Biochemist: Which surface does this minibinder cover on Erwinia pullulanase? The target sequence, possibly a single domain, is: MGALVLLTGCQQNIHRTKDVQSGAIPAVEQQVQQLSAIAGGSYYLKEKCHRSDLPSNEQLLAQVVALGAQRGWPTNAEEYQQLSVKSEKVFKALVADGTPVEQQCRYFNQNISHFFQQ

The 91-residue starting binder is: MKRKAYKAKVKDENGNEYPAYIEIKYGIIYLYVRKGGRLYRNRYFLDEFEMLDENSYSGELDLYDDDDDELIEEELFIYFNLKDEEEYDID

The predicted pose of the binder on its target:
């Protein structure tokens, strides 16, 4: 054991795990909405912000599903069938919200790499 | 013009609180923070914050000037509850 391990709570996994449980799991519909926001924001970066380095929309959808799976979310639930449609809706809403394109690009460029870890 | 939003608690590491609220649309957080008489606007994915319970979220964020992308403040703490809807005048 190292003292640094005790700071993270790994040494006391059962107790620290209970305290970390305060982070709730969203309802399935909210899971899908959150993932579709990431995908739709990525569509915006590709289409409006010249992020040609981002993969196809199909691959982006697969990546956000993988994010949900990594969190233990039930990605095989029926609500996930709506992911593609909701991602398109987010993209269209971002295009329509009146924010200048350059400014919108700056907002999402700052945040998107966090989800995909390059 | 007034619009519906959720009041947010935004504090720096020294405990200074900044008036703030959020709008949420399609899983996107539209954050508005007043600091020094100016209104700052940033956007985040709701997924970037920790869900504490059914309606409550918390996290850390940096505040940027949306006109020139200049860092205004870092290591701000945010908390909001989706039950705390009220009217807000952005202007």
């Amino acid at each position: 054991m190292g003292a640094l391990v005790l700071l993270t709570g790994c040494q006391q996994n059962i107790h620290r795990t209970k305290d970390v449980q305060s982070g709730a799991i969203p309802a399935v519909e909210q899971q899908v909405q959150q993932l579709s926001a990431i995908a739709g924001g990525s569509y915006y970066l590709k289409e409006k912000c010249h992020r040609s380095d981002l993969p196809s929309n199909e691959q982006l959808l697969a990546q956000v599903v993988a994010l949900g799976a990594q969190r233990g979310w039930p990605t095989n639930a029926e609500e996930y069938q709506q992911l593609s449609v909701k991602s398109e809706k987010v993209f269209k809403a971002l295009v329509a919200d009146g924010t200048p394109v350059e400014q919108q690009c700056r907002y999402f460029n700052q945040n998107i790499s966090h989800f995909f870890q390059q | 013009m007034k619009r519906k939003a959720y009041k947010a608690k935004v504090k720096d590491e020294n405990g200074n609180e900044y008036p703030a609220y959020i709008e949420i649309k399609y899983g996107i957080i539209y954050l508005y923070v007043r600091k020094g008489g100016r209104l700052y606007r940033n956007r985040y994915f709701l997924d970037e914050f920790e869900m504490l319970d059914e309606n409550s979220y918390s996290g850390e964020l940096d505040l940027y000037d949306d006109d020139d992308d200049e860092l205004i403040e870092e290591e701000l703490f945010i908390y909001f509850n989706l039950k705390d809807e009220e009217e807000y005048d952005i202007d």

Structural biologist: A mostly helical face, where target residues A37, I38, F108, I112 and F115 form a nonpolar patch among polar neighbors, plus the target loop around A24 to P26. All structures and binding effects here are computed, and none is tested experimentally.

Biochemist: Each round mutates the parent, the best binder so far. What comes of I to A at position 28, E to D at 48 and D to E at 53?

Structural biologist: The set is predicted to impair binding. Binder A28 loses isoleucine's packing against target F108, while the shorter D48 trades packing on target N111 and F115 for a hydrogen bond to H114. Reduced packing may be the cost.

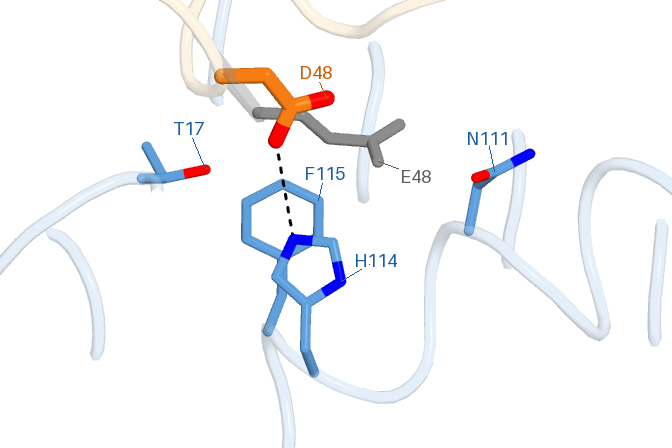
E to D at position 48 beside N111, H114 and F115, with the old side chain gray, the new orange and target residues blue. Here and below, any dashes link polar atoms that lie close in one sampled model; the discussion ignores those that don't recur across predictions.

Biochemist: And R to K at position 43 with E to Q at 48?

Structural biologist: The pair is predicted to improve binding and becomes the parent. Binder K43 leaves target F108 but adds a salt bridge to D97 and a hydrogen bond to Q104. Binder Q48 gains a hydrogen bond to target N111 and contact with H114. Either mutation could be responsible.

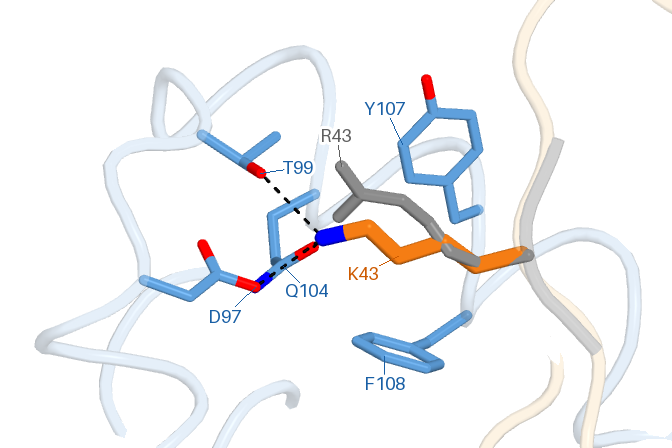
R to K at position 43, with target D97, T99 and Q104.

Biochemist: What about K to L at position 4, K to I at 43 and D to P at 66?

Structural biologist: The calculation strongly disfavors them. Binder I43 cannot make lysine's polar bonds to target D97, T99 and Q104, and binder P66 loses hydrogen bonds to target R106 and Y107. Position 4 has no lasting contact either way.

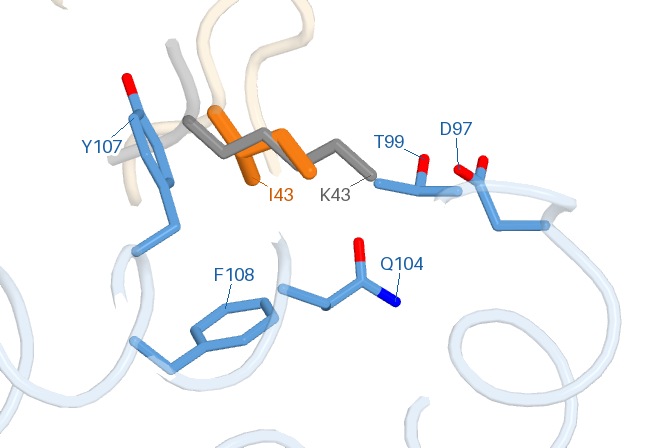
K to I at position 43, with target D97, Y107 and F108.

Biochemist: N to Y at position 42, M to W at 51 and D to Q at 69?

Structural biologist: These are predicted to impair binding severely. In the parent, these positions touch target Y107, the A24 loop and R106, respectively. The mutant cannot be placed reliably on the target, so contacts offer no explanation.

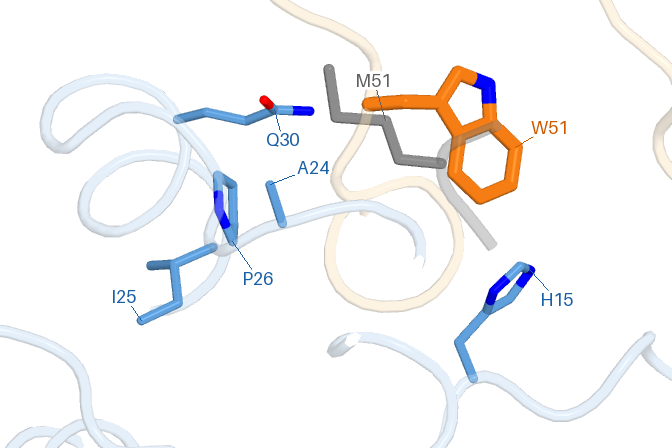
M to W at position 51, with target A24, I25 and P26.

Biochemist: How do D to S at position 47, Q to D at 48 and M to L at 51 fare?

Structural biologist: They are heavily disfavored by the calculation. Binder S47 replaces a salt bridge to target R71 with a hydrogen bond, and binder D48 only grazes target N111, H114 and F115. Leucine still covers the target loop, so the first two look likelier causes.

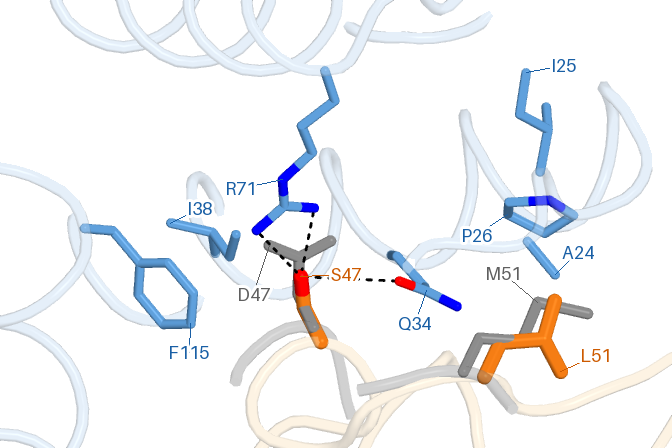
D to S at position 47 and M to L at 51, with target P26, R71 and F115.

Biochemist: And K to L at position 43 with M to Y at 51?

Structural biologist: Binding is predicted to be greatly impaired. Binder L43 drops the bonds to target D97, T99 and Q104, although binder R41 picks up the first two. Binder Y51 adds contact with target I25. A branched hydrocarbon at 43 may suit its polar surroundings poorly.

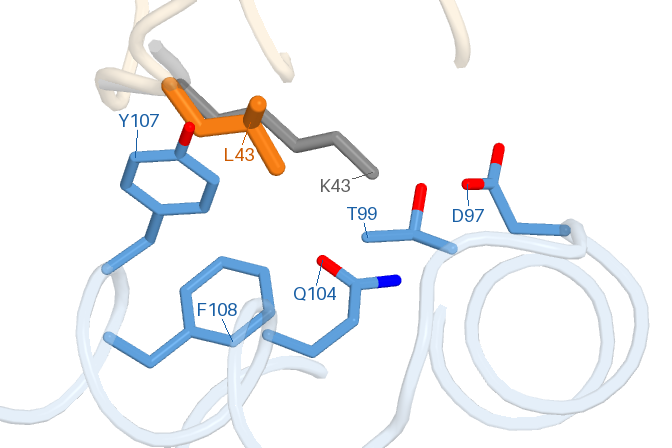
K to L at position 43, with target D97, T99 and Q104.

Biochemist: What of Y to F at position 26, I to Y at 28 and D to E at 66?

Structural biologist: The calculation disfavors this round. Binder F26 keeps tyrosine's contacts, and the larger Y28 reaches target V90 and L94. However, binder E66 loses the hydrogen bond to target Y107, and binder K43 its salt bridge, which may outweigh the added packing.

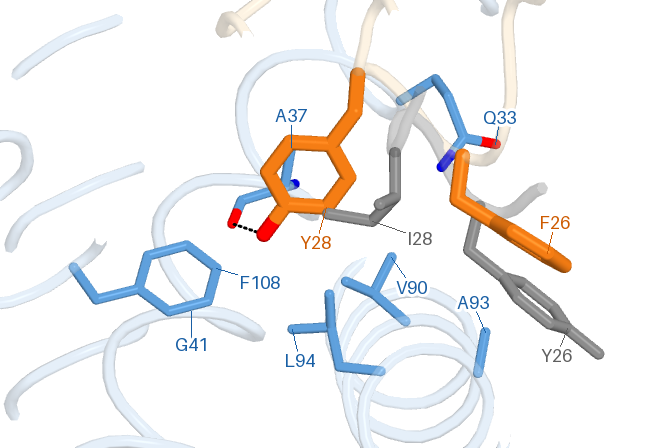
Y to F at position 26 and I to Y at 28, with target A37, V90 and L94.

Biochemist: Suppose Y to F at position 26 comes with N to Y at 42?

Structural biologist: That is predicted to impair binding too. Binder F26 loses touch with target V90, while binder Y42 gains target Q110 and its neighbor R41 loses a backbone hydrogen bond. These mixed changes leave the cause unclear.

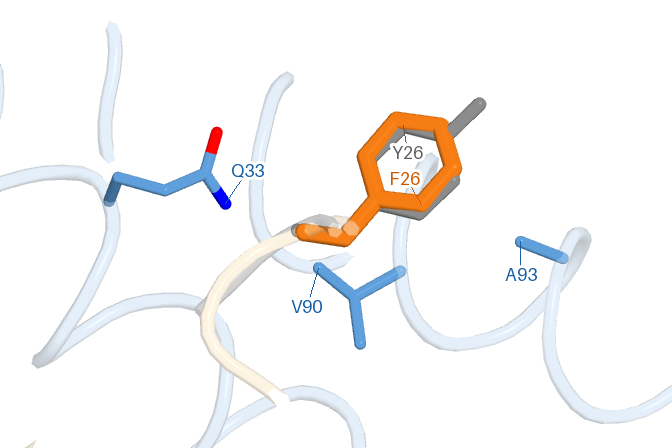
Y to F at position 26, with target Q33, V90 and A93.

Biochemist: K to I at position 43 with Q to H at 48?

Structural biologist: The calculation disfavors them by a wide margin. Isoleucine again offers only hydrocarbon to a polar part of the target, and binder H48 keeps none of glutamine's contacts with target N111, H114 and F115. Both may contribute.

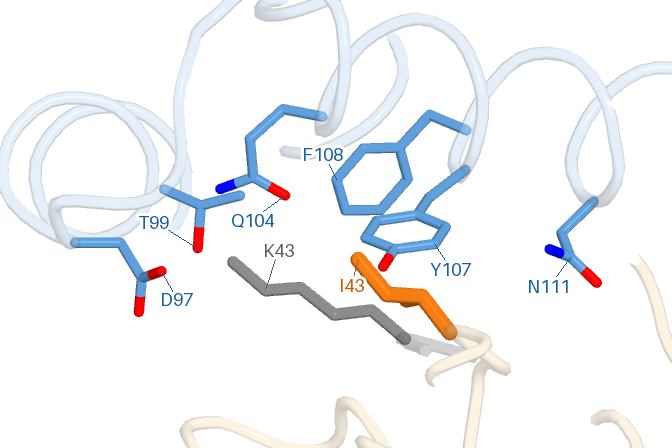
K to I at position 43, with target D97, Q104 and Y107.

Biochemist: What follows from N to M at position 42, F to L at 45 and E to F at 54?

Structural biologist: A large predicted impairment of binding, with no dependable model of the complex. The parent's F45 sits against target A37, I38, F108, I112 and F115. Leucine might fill that patch less well, but this is conjecture.

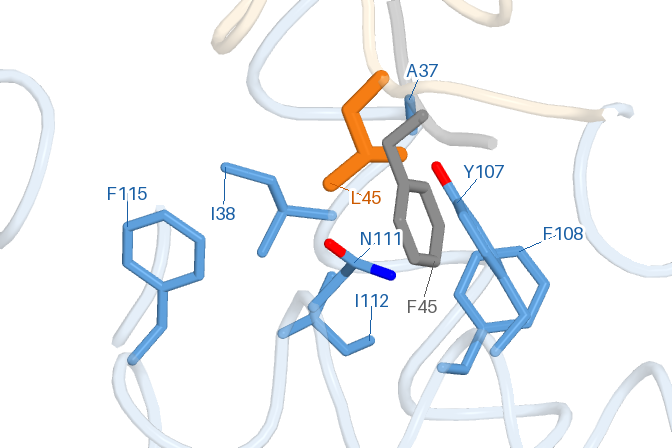
F to L at position 45, with target I38, F108 and F115.

Biochemist: And Y to S at position 30 with F to A at 45?

Structural biologist: These are strongly disfavored by the calculation. Of the ring's partners, binder A45 retains only target I112, and the binder shifts position. Binder Y30 only brushes the target in the parent, so lost nonpolar burial at 45 is the likelier cause.

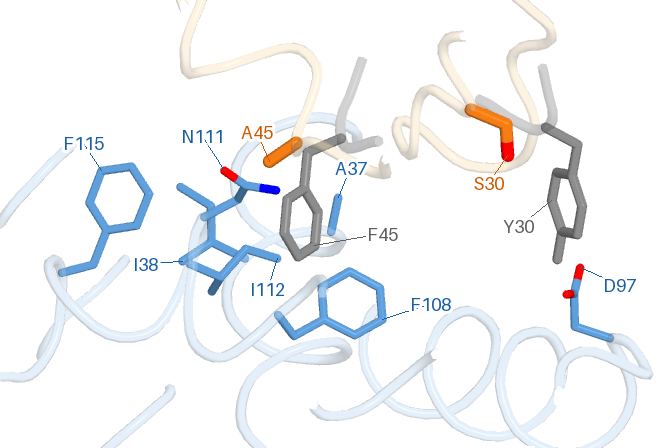
F to A at position 45 and Y to S at 30, with target D97, F108 and I112.

Biochemist: How about Y to N at position 26, K to H at 43 and M to Y at 51?

Structural biologist: The calculation favors the trio, which becomes the parent. Binder H43 gives up the salt bridge but lies against target T99 and Y107 and still hydrogen-bonds to Q104, as a polar ring can. Binder Y51 adds target I25, while binder N26 sheds packing but keeps its backbone bond to target Q33. Binder N42 also gains hydrogen bonds to target Q110 and N111. No single mutation can take the credit.

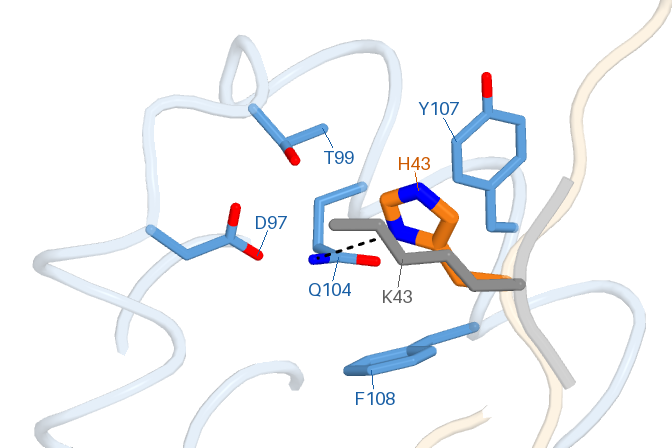
K to H at position 43, with target T99, Q104 and Y107.

Biochemist: F to S at position 45, D to T at 47 and Y to M at 51?

Structural biologist: They are predicted to impair binding sharply. Small, polar binder S45 scarcely reaches the nonpolar patch, and neutral T47 hydrogen-bonds to target R71 without a salt bridge. Binder M51 holds only P26 of the target loop. Each loss could matter.

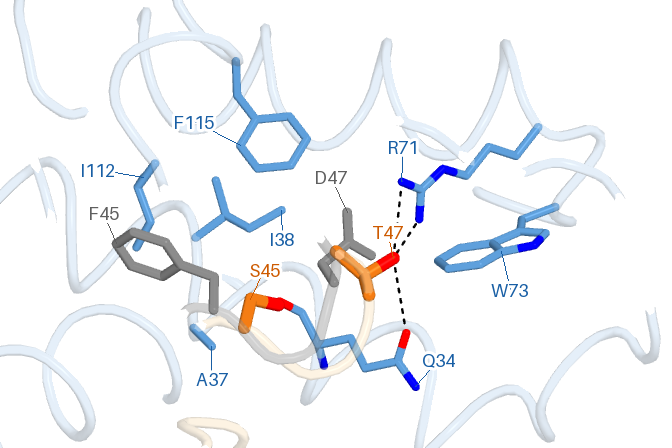
F to S at position 45 and D to T at 47, with target I38, R71 and F115.

Biochemist: What about G to L at position 27, N to Y at 42 and Y to V at 51?

Structural biologist: The calculation heavily disfavors them. They replace a glycine close to target Q33 and A37, a hydrogen-bonding asparagine and a ring lying on the target loop. The mutant's placement is too uncertain to show which matters.

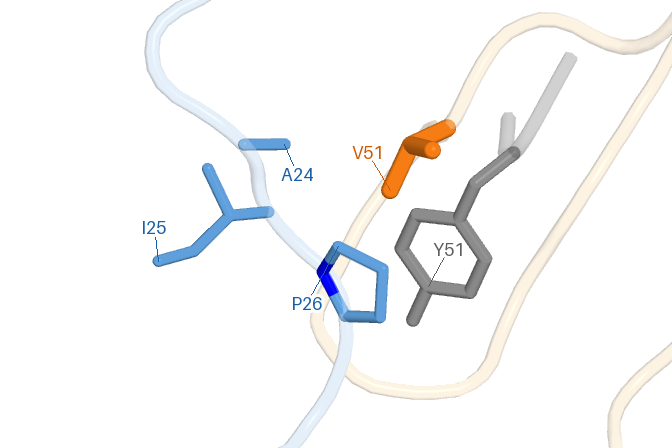
Y to V at position 51, with target A24, I25 and P26.

Biochemist: And H to A at position 43 with Y to L at 51?

Structural biologist: Predicted binding is essentially unchanged, and the parent stays. Binder A43 loses target T99 and Q104, but binder R41 and Y30 bond to them instead. Binder K25 pairs with target D97, and binder L51 forms a backbone hydrogen bond with target A24. These gains may offset the losses.

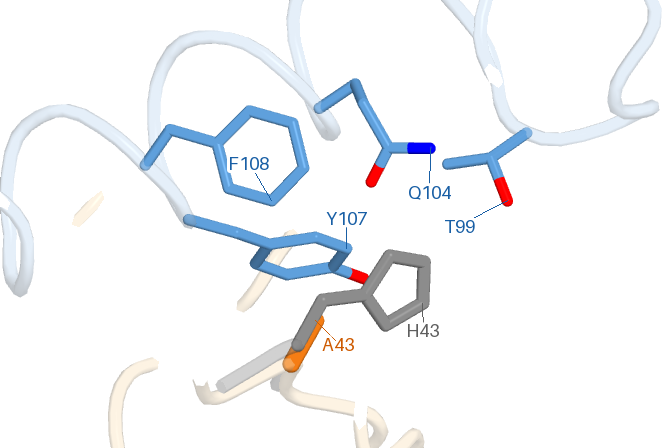
H to A at position 43, with target T99, Q104 and Y107.

Biochemist: R to Y at position 41, Q to T at 48 and Y to H at 64?

Structural biologist: This set is predicted to impair binding greatly. Binder Y41 and H64 gain hydrogen bonds to target Y107 and Q110, respectively, but binder T48 loses target H114 and hardly reaches N111 and F115. Threonine may be too short, though contacts also disappear elsewhere.

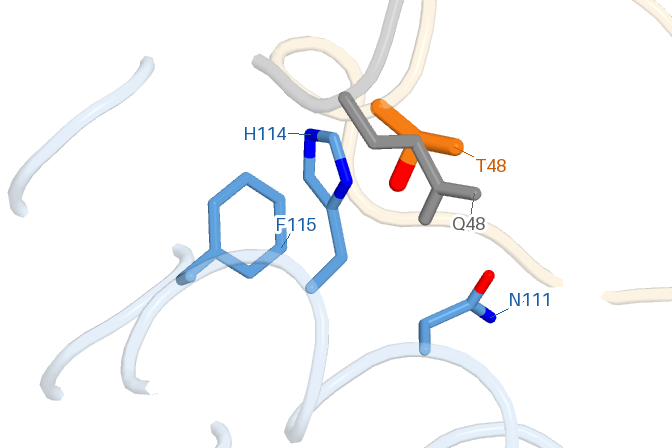
Q to T at position 48, with target N111, H114 and F115.

Biochemist: Which design comes out best overall?

Structural biologist: The one from round twelve, strongly favored over the start by the calculation: MKRKAYKAKVKDENGNEYPAYIEIKNGIIYLYVRKGGRLYRNHYFLDQFEYLDENSYSGELDLYDDDDDELIEEELFIYFNLKDEEEYDID

It carries Y to N at position 26, R to H at 43, E to Q at 48 and M to Y at 51.

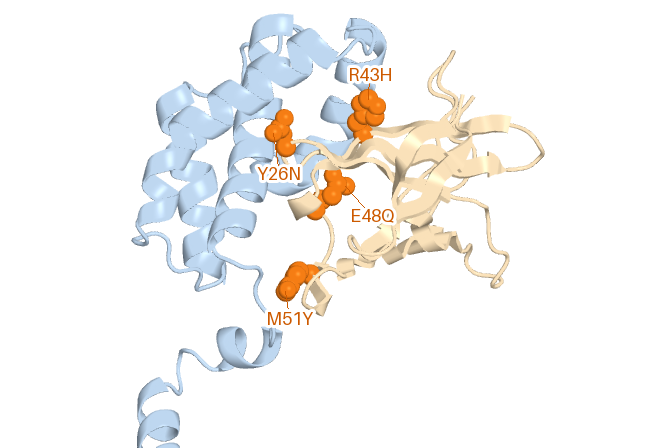
The final complex, with the target pale blue, the binder pale orange and side chains differing from the start as orange spheres.

Biochemist: So what does this target want from a binder?

Structural biologist: The predictions favor a large nonpolar ring, binder F45, on the patch around target I38, F108 and F115, with binder I28 alongside. They favor a carboxylate at 47 facing target R71, glutamine at 48 reaching target N111 and H114, and hydrogen-bonding binder N42 and D66. Position 43 accommodates histidine, lysine or even alanine, while tyrosine, methionine or leucine at 51 can cover the target loop. Designs that shrink F45, neutralize D47, replace Q48 with aspartate, threonine or histidine, enlarge N42, or put isoleucine or leucine at 43 are disfavored. Because the mutations come in groups, each preference remains an inference.